# Antibody contacts with an Asp23/Gls24 family protein

The target was an Asp23/Gls24 family envelope stress response protein from the Bacteroidota/Chlorobiota group.

Target sequence: MAVLGSDISIDLHIVGDVELDTIRGIVQNNGRLRPELAKDLRRAIEDTTRDIIEDAGVTGCTLSVNLSLVEETVPGAPRQRVDARLDVEGDRSQLAAVDNALDTPKRARISDAAEACLDERLQERGLTDVVDCTVIVPPVQFR

Starting antibody Fv, numbered sequentially along each chain: VH: QVQLVQSGAEVKKPGASVKVSCETSGYNIEYYIISWVRQAPGHGLEWMGWILQKYNYINYAQKLQGRVTMTTDTSTSTAYMELRSLRSDDTAVYYCARNYLFTRSLGYWGQGTLVTVSS VL: DIQMTQSPSSVSASVGDRVTITCRASQGVRKKLAWFQHKPGKAPKLLIYARKNLESGVPSRFSGSGSGTDFTLTISSLQPEDFATYYCQQYHLEGFTFGQGTRLEIK

The two are predicted to dock like this:
Amino acid sequence: MAVLGSDISIDLHIVGDVELDTIRGIVQNNGRLRPELAKDLRRAIEDTTRDIIEDAGVTGCTLSVNLSLVEETVPGAPRQRVDARLDVEGDRSQLAAVDNALDTPKRARISDAAEACLDERLQERGLTDVVDCTVIVPPVQFR
Amino acid sequence: QVQLVQSGAEVKKPGASVKVSCETSGYNIEYYIISWVRQAPGHGLEWMGWILQKYNYINYAQKLQGRVTMTTDTSTSTAYMELRSLRSDDTAVYYCARNYLFTRSLGYWGQGTLVTVSS
Amino acid sequence: DIQMTQSPSSVSASVGDRVTITCRASQGVRKKLAWFQHKPGKAPKLLIYARKNLESGVPSRFSGSGSGTDFTLTISSLQPEDFATYYCQQYHLEGFTFGQGTRLEIK
């Protein structure tokens, strides 16, 4: 058994007149990732990835997504970041097929699914014009 | 201050290759997307691809897949675009451009490099 | 690749006129839509990002709107320096494709 993974970056950026603490409140409460957002993000990433893998004819892999809040260390770049570690566990022939299936268009579907979770929160809070969300899903690599 | 300075104009024959450089300053090239965009005479802007070095994440325009290679050299803060098997319709001004992690589109541009492909 | 279709191909207008340019994406691009101004002999200039946000130094007569697949650039009172070709661009992760351009000529 081996593991193929992607270190997904979820970024909320200020693009209008809003305070950083407002965008922090979208993803966290008292320094903790909001549980319902975490559940929705995990489901969106896992379900989309599973659909892609199964459409490519691969079954029996184990998917997991682990989320963490990231302390911002880049000065002058006001944003809130969440990291999502996506892991796919399987045998080497399964994972070679997964690697081939998760091309750039397919990874963009995973990005869209995660962005939709954040867009719902932005819309609920009336922030869609002042906050932008970017989700980067890098190419998968063996761990 | 962010600057992107490109290599000079080139004249090539069909079948040859060209490699355009884009020397960057004022930021860490590893953490920003570098895009390459071209404009043939009488045509609009055409996106060629981008590279994000931090994640080894490269995306090429579908029509150029197999003919183009984009790289960075972090020690010299320089991005490169190589286009192989040149044809006359590759005659264009080639630009490098930078955006910040997909949050703003291409806000910083190089001055452009004219590549002429003629027999 | 996401296809971007601009309309119209060209516009002839007078100083002070209101000009509207539209852009349609073949798939949804959410808010990741930019507008560029391009003049001969110069690099393209970013005007608007995230569908409606003005880049620093861009005059307030420029505005953007839209979402999903349909987007609009408006110049509320055309100035002589606005003679240029205008491009929409989507910058979603599937690629950064441009519209074919709209040439704006000022009488």

All structures, and all effects on binding, were computed rather than measured.

## Light CDR1 and the heavy-chain loops

The first trial changed light arginine 30 to tyrosine. The arginine had formed salt bridges with target Asp112, Glu115 and Asp119. The variant was expected to be a much weaker binder. It could not be placed reliably on the target, but this acidic helix probably needed a positive partner.

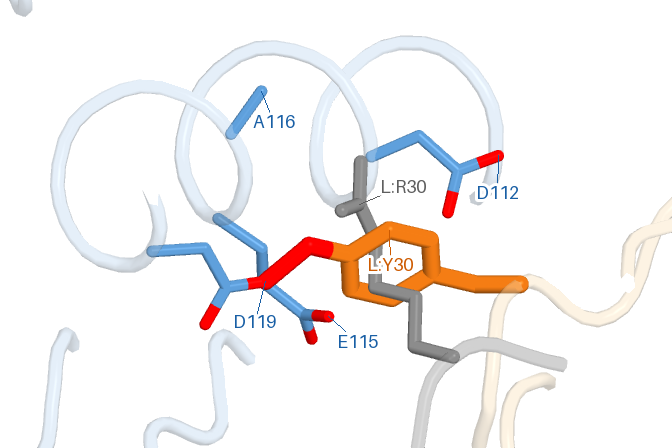
Light arginine 30 (gray) to tyrosine (orange), with target Asp112, Glu115, Ala116 and Asp119 in blue. Throughout, dashed lines are the polar contacts of just the one model drawn; some don't hold up in repeat predictions, and the text doesn't count them.

Trial 2 combined heavy lysine 54 to tryptophan with heavy leucine 101 to aspartate. The lysine had lain near the like-charged target Arg81, and the leucine had grazed target Arg79, Thr134 and Ile136. The pair was predicted to be harmful. No dependable complex emerged to explain why.

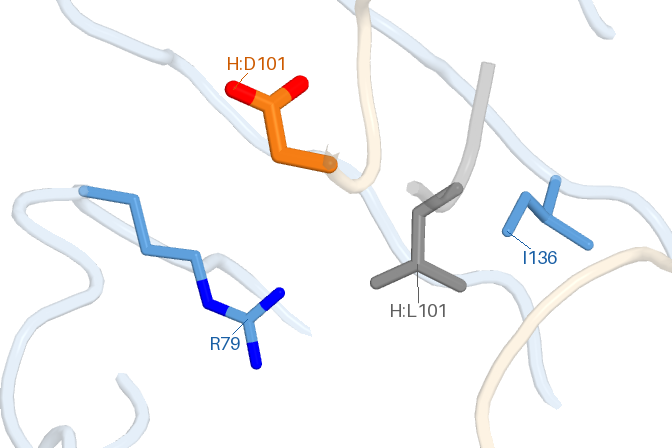
Heavy leucine 101 to aspartate, overlaid on the parent's pose, with target Arg79 and Ile136.

Trial 3 changed heavy phenylalanine 102 to aspartate and light glutamate 94 to tyrosine. The phenylalanine had rested on target Thr134 and Ile136, the glutamate on target Ala108. Expected to be a stronger binder, this variant became the parent sequence for further trials. The aspartate formed a salt bridge with target Arg79 and a backbone hydrogen bond with target His13, while the tyrosine covered target Thr104, Pro105 and Ala108. Either the charge pairing or the broader packing could have helped.

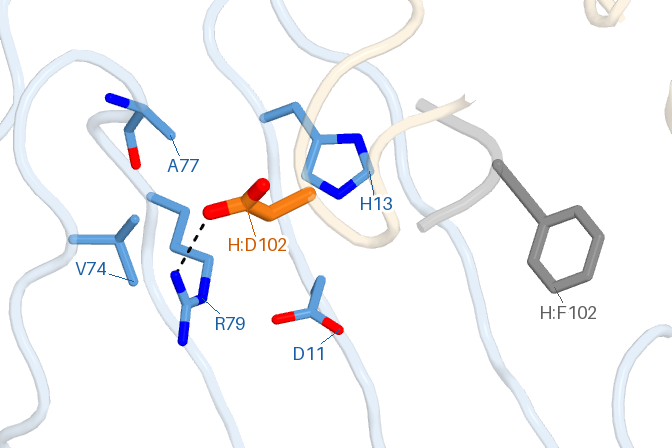
Heavy phenylalanine 102 to aspartate, overlaid in the new pose, with target His13 and Arg79.

## Light CDR2 and the CDR3 loops

Trial 4 changed light alanine 50 to valine and light asparagine 53 to aspartate. The alanine had brushed target Asp132, and the asparagine had hydrogen-bonded to the backbone of target Val15. Together they were predicted to be very harmful. The binding geometry was uncertain, although extra bulk or negative charge may have suited this acidic region poorly.

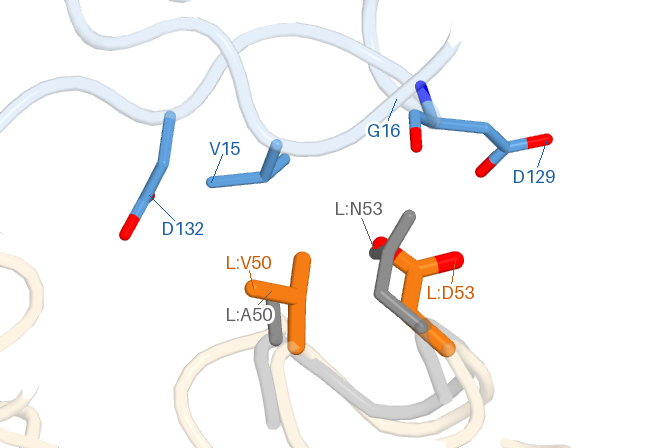
Light asparagine 53 to aspartate and alanine 50 to valine, with target Val15, Asp129 and Asp132.

Heavy arginine 104 to glutamine and light tyrosine 91 to lysine made up trial 5. The arginine had leaned on target Thr134, whereas the tyrosine had no lasting contact. The result was expected to be a far weaker binder. The glutamine hydrogen-bonded to the backbone of target Ile14, the lysine found no partner, and light Lys32 lost its salt bridge to target Asp132. Either substitution may have disturbed neighbouring loops.

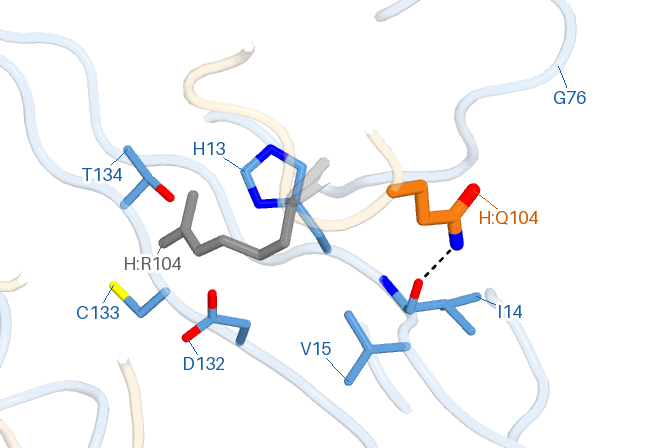
Heavy arginine 104 to glutamine, with target Ile14, Asp132 and Thr134.

Trial 6 changed light arginine 51 to phenylalanine and light tyrosine 94 to asparagine. The arginine had paired with target Asp129, and the tyrosine had covered target Thr104, Pro105 and Ala108. This combination was predicted to be severely harmful. No reliable structure resulted, leaving both the lost charge and the lost tyrosine ring as possible causes.

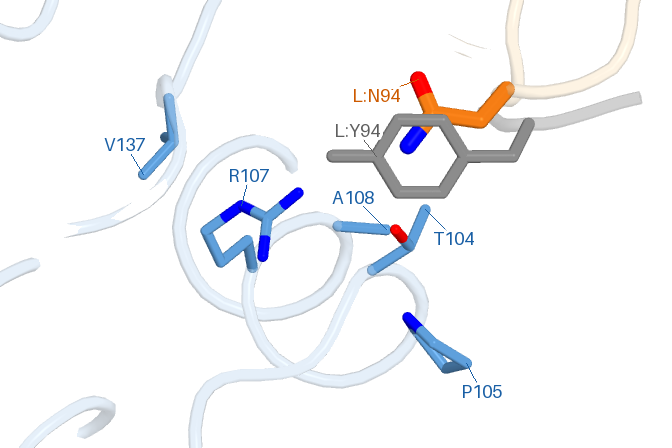
Light tyrosine 94 to asparagine, with target Thr104, Pro105 and Ala108.

In trial 7, heavy aspartate 102 to lysine replaced the partner of target Arg79, and light tyrosine 94 to glutamine removed the ring lying on target Ala108. The variant was expected to be a much weaker binder. Its placement was unresolved, but repulsion from target Arg79 and reduced packing were both plausible.

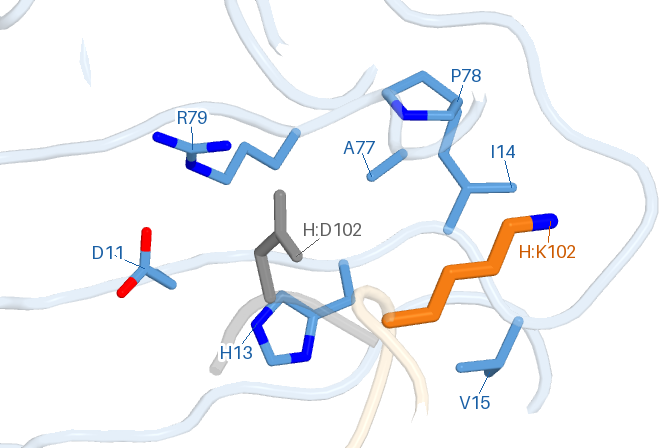
Heavy aspartate 102 to lysine, overlaid on the parent's pose, with target His13 and Arg79.

Trial 8 tested heavy leucine 101 to aspartate alone, where the leucine now had no persistent contact. The substitution was predicted to be very harmful. The new aspartate only grazed target Ala77, while heavy Asp102 lost its hydrogen bond to target His13 and lay near the like-charged target Asp11. The added charge probably displaced the loop.

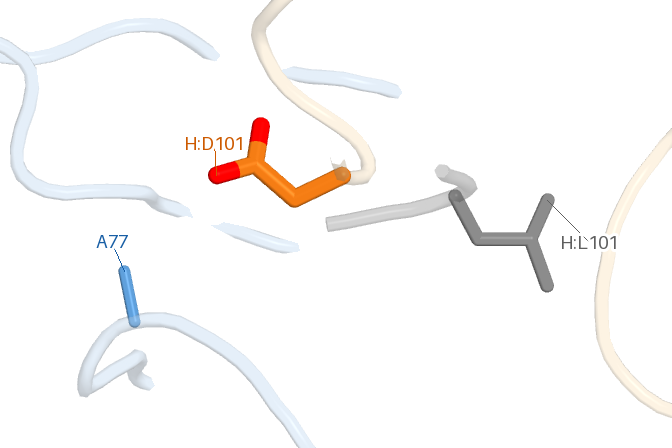
Heavy leucine 101 to aspartate, overlaid in the new pose, with target Ala77.

## Contacts around the target helix

Trial 9 changed heavy tyrosine 57 to tryptophan, at a position lying against target Ile136, Pro138 and Pro139. The substitution was predicted to be helpful and entered the parent sequence. Tryptophan kept those contacts, reached target Val137 and hydrogen-bonded to target Thr104. Its larger ring apparently covered this nonpolar stretch more fully while offering a hydrogen-bond donor.

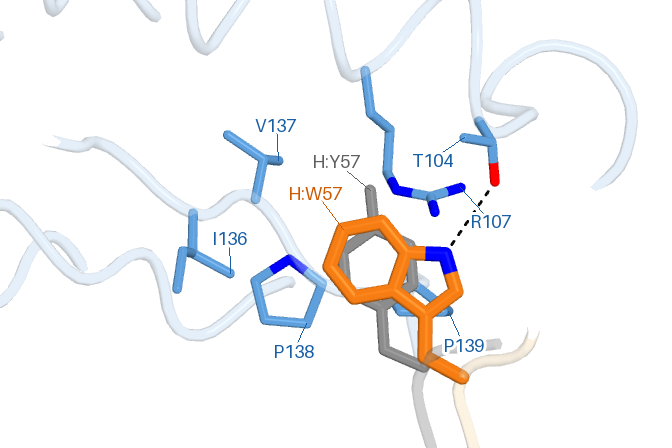
Heavy tyrosine 57 to tryptophan, with target Thr104 and Ile136 through Pro139.

Trial 10 repeated light arginine 30 to tyrosine in this background, where the arginine still bridged target Asp112, Glu115 and Asp119. Again the variant was expected to be a far weaker binder. Tyrosine merely skimmed target Glu115, supporting the inference that a neutral ring could not replace the charge.

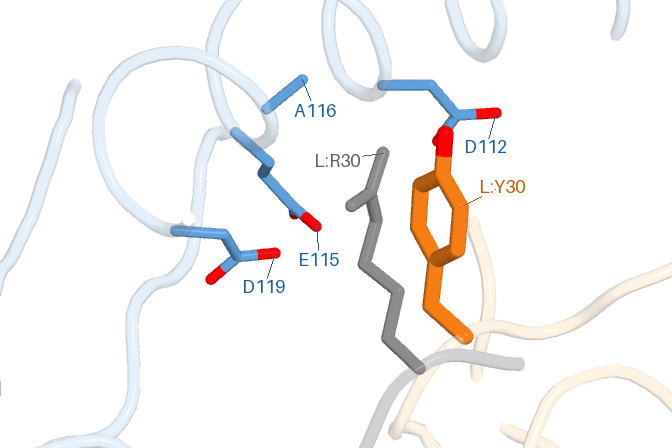
Light arginine 30 to tyrosine, with target Asp112, Glu115 and Asp119.

Trial 11 changed light leucine 93 to alanine, shortening a side chain that had touched target Ala108 and Asp112. This was predicted to be harmful. Alanine held no stable contact, and light Arg30 lost its bonds to target Asp112, suggesting that the leucine had helped seat the light chain against the helix.

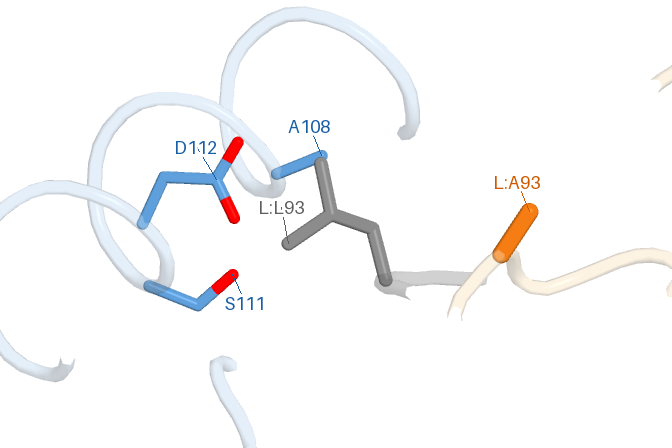
Light leucine 93 to alanine, with target Ala108, Ser111 and Asp112.

Trial 12 combined heavy aspartate 102 to tyrosine, heavy arginine 104 to asparagine and light leucine 93 to isoleucine. On the target, the aspartate had engaged His13, Arg79 and Thr134, the arginine Thr134, and the leucine Ala108 and Asp112. The set was predicted to be very harmful. Tyrosine kept the backbone bond to target His13 but lacked the salt bridge, asparagine scarcely reached target Thr134, and isoleucine lost touch with the helix. Any of these losses could have contributed.

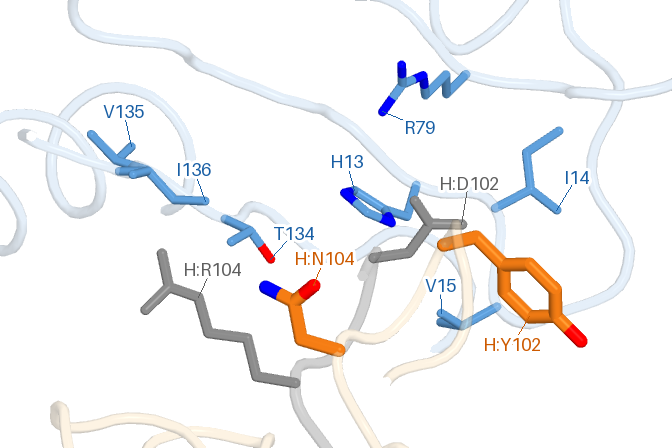
Heavy aspartate 102 to tyrosine and arginine 104 to asparagine, with target His13, Arg79 and Thr134.

Trial 13 changed heavy serine 105 to isoleucine and light lysine 31 to arginine. The serine had no regular partner, and the lysine had paired with target Asp132. The variant was expected to be a stronger binder, and both substitutions were retained. Arginine formed a salt bridge with target Asp119 and hydrogen-bonded to the backbone of target Thr128, while isoleucine stayed off the target. The arginine's reach offered a likely explanation, although an indirect effect of isoleucine remained possible.

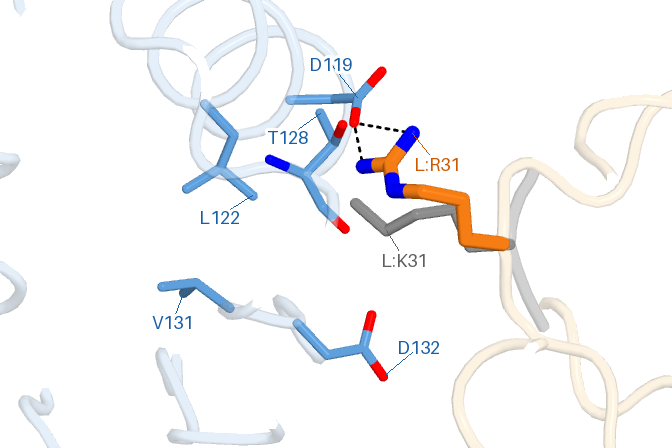
Light lysine 31 to arginine, with target Asp119, Thr128 and Asp132.

## The CDR2 loops and their neighbours

Trial 14 changed light alanine 50 to phenylalanine and light tyrosine 94 to methionine. The alanine had touched target Val15, and the tyrosine had lain along the helix and hydrogen-bonded to the backbone of target Val137. This variant was expected to be a weaker binder. Phenylalanine added contacts with target Asp129, Val131 and Asp132, and methionine still met the helix but lacked the hydrogen bond. Losing that bond, or covering acids with a nonpolar ring, may have outweighed the extra packing.

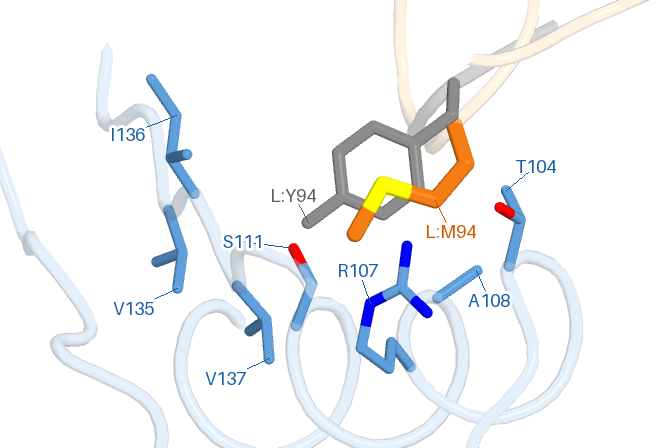
Light tyrosine 94 to methionine, with target Thr104, Arg107, Ala108 and Val137.

Trial 15 joined heavy threonine 103 to methionine with light arginine 51 to tyrosine and light lysine 52 to leucine. The threonine had touched target His13, and both basic residues had formed salt bridges with target Asp129. The set was predicted to be harmless but offered no clear gain, so the parent sequence stood. Tyrosine hydrogen-bonded to target Asp129, leucine rested against it, and methionine extended to target Val15, perhaps compensating for the lost charges.

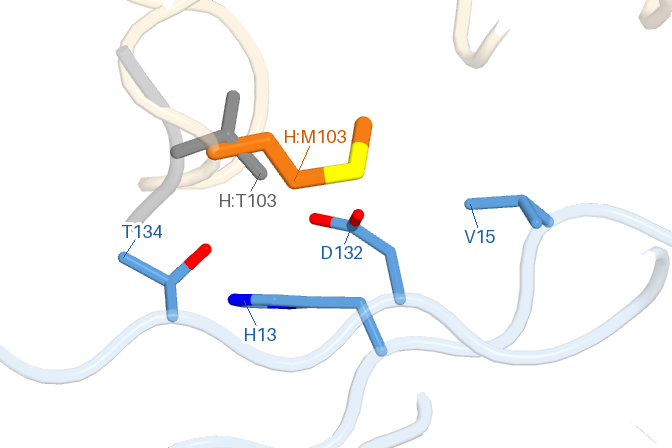
Heavy threonine 103 to methionine, with target His13 and Val15.

Trial 16 changed heavy leucine 52 to tyrosine, heavy isoleucine 58 to valine and light phenylalanine 96 to leucine. None of the old residues had consistently touched the target. Predicted to be helpful as a group, all were carried forward. Only the tyrosine approached the target, brushing Ile136, so the contacts did not explain the gain.

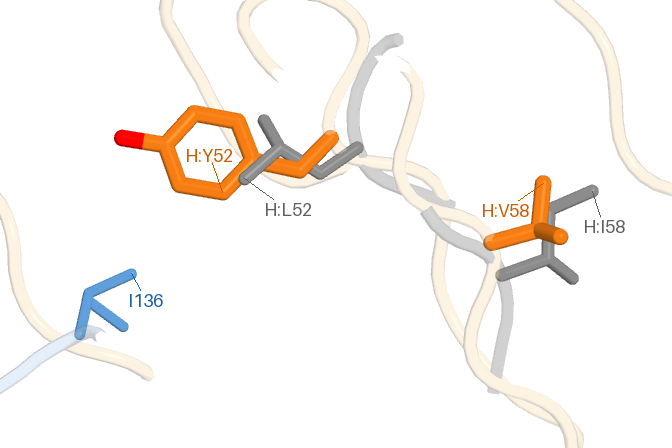
Heavy leucine 52 to tyrosine and isoleucine 58 to valine, with target Ile136.

Trial 17 changed heavy leucine 101 to lysine and light arginine 31 to phenylalanine. The leucine had rested on target Ala77, and the arginine had engaged target Asp119 and Thr128. The pair was predicted to be harmful. Lysine made no lasting contact, and phenylalanine lay against target Thr128 without the salt bridge or hydrogen bond. Either change could have been responsible.

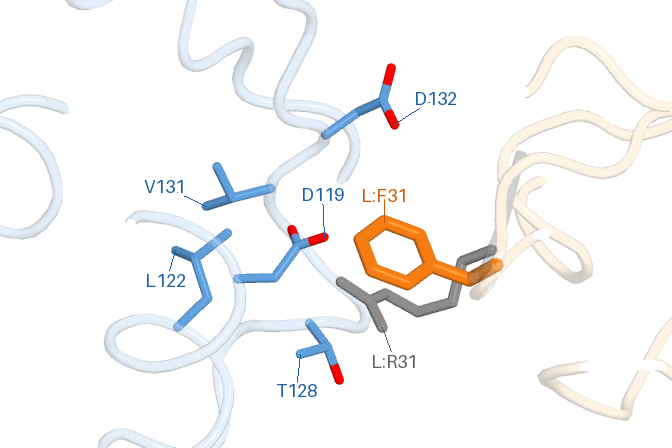
Light arginine 31 to phenylalanine, with target Asp119 and Thr128.

## The interface as a whole

The best design came from trial 16 and was expected to be a much stronger binder than the starting antibody. Its confidently modelled complex carried the new heavy Tyr52, Trp57, Val58, Asp102 and Ile105, together with light Arg31, Tyr94 and Leu96.

Final sequence: VH: QVQLVQSGAEVKKPGASVKVSCETSGYNIEYYIISWVRQAPGHGLEWMGWIYQKYNWVNYAQKLQGRVTMTTDTSTSTAYMELRSLRSDDTAVYYCARNYLDTRILGYWGQGTLVTVSS VL: DIQMTQSPSSVSASVGDRVTITCRASQGVRRKLAWFQHKPGKAPKLLIYARKNLESGVPSRFSGSGSGTDFTLTISSLQPEDFATYYCQQYHLYGLTFGQGTRLEIK

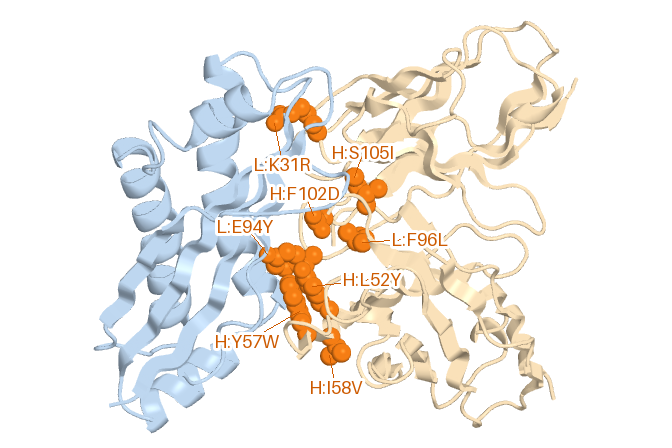
The final complex, with the target pale blue, the antibody pale orange and the changed side chains as orange spheres.

The predictions favored positive side chains at light positions 30 to 32, especially Arg30, facing target Asp112, Glu115, Asp119 and Asp132. In the heavy chain, they favored designs with an acid at position 102 opposite target Arg79 and an arginine at 104 beside the target strand. Packing was best served by heavy Trp57 over target Val137 to Pro139, light Leu93 against the helix, and a hydrogen-bonding aromatic at light position 94, although that tyrosine was never tested alone. The charges at light positions 51 and 52 appeared replaceable in the one combination that changed both.

The clearest changes to avoid were a neutral ring at light position 30, a shortened side chain at light 93 and an acid at heavy 101. Combined substitutions also argued, less directly, against enlarging light Ala50 or replacing heavy Asp102, heavy Arg104 or light Tyr94.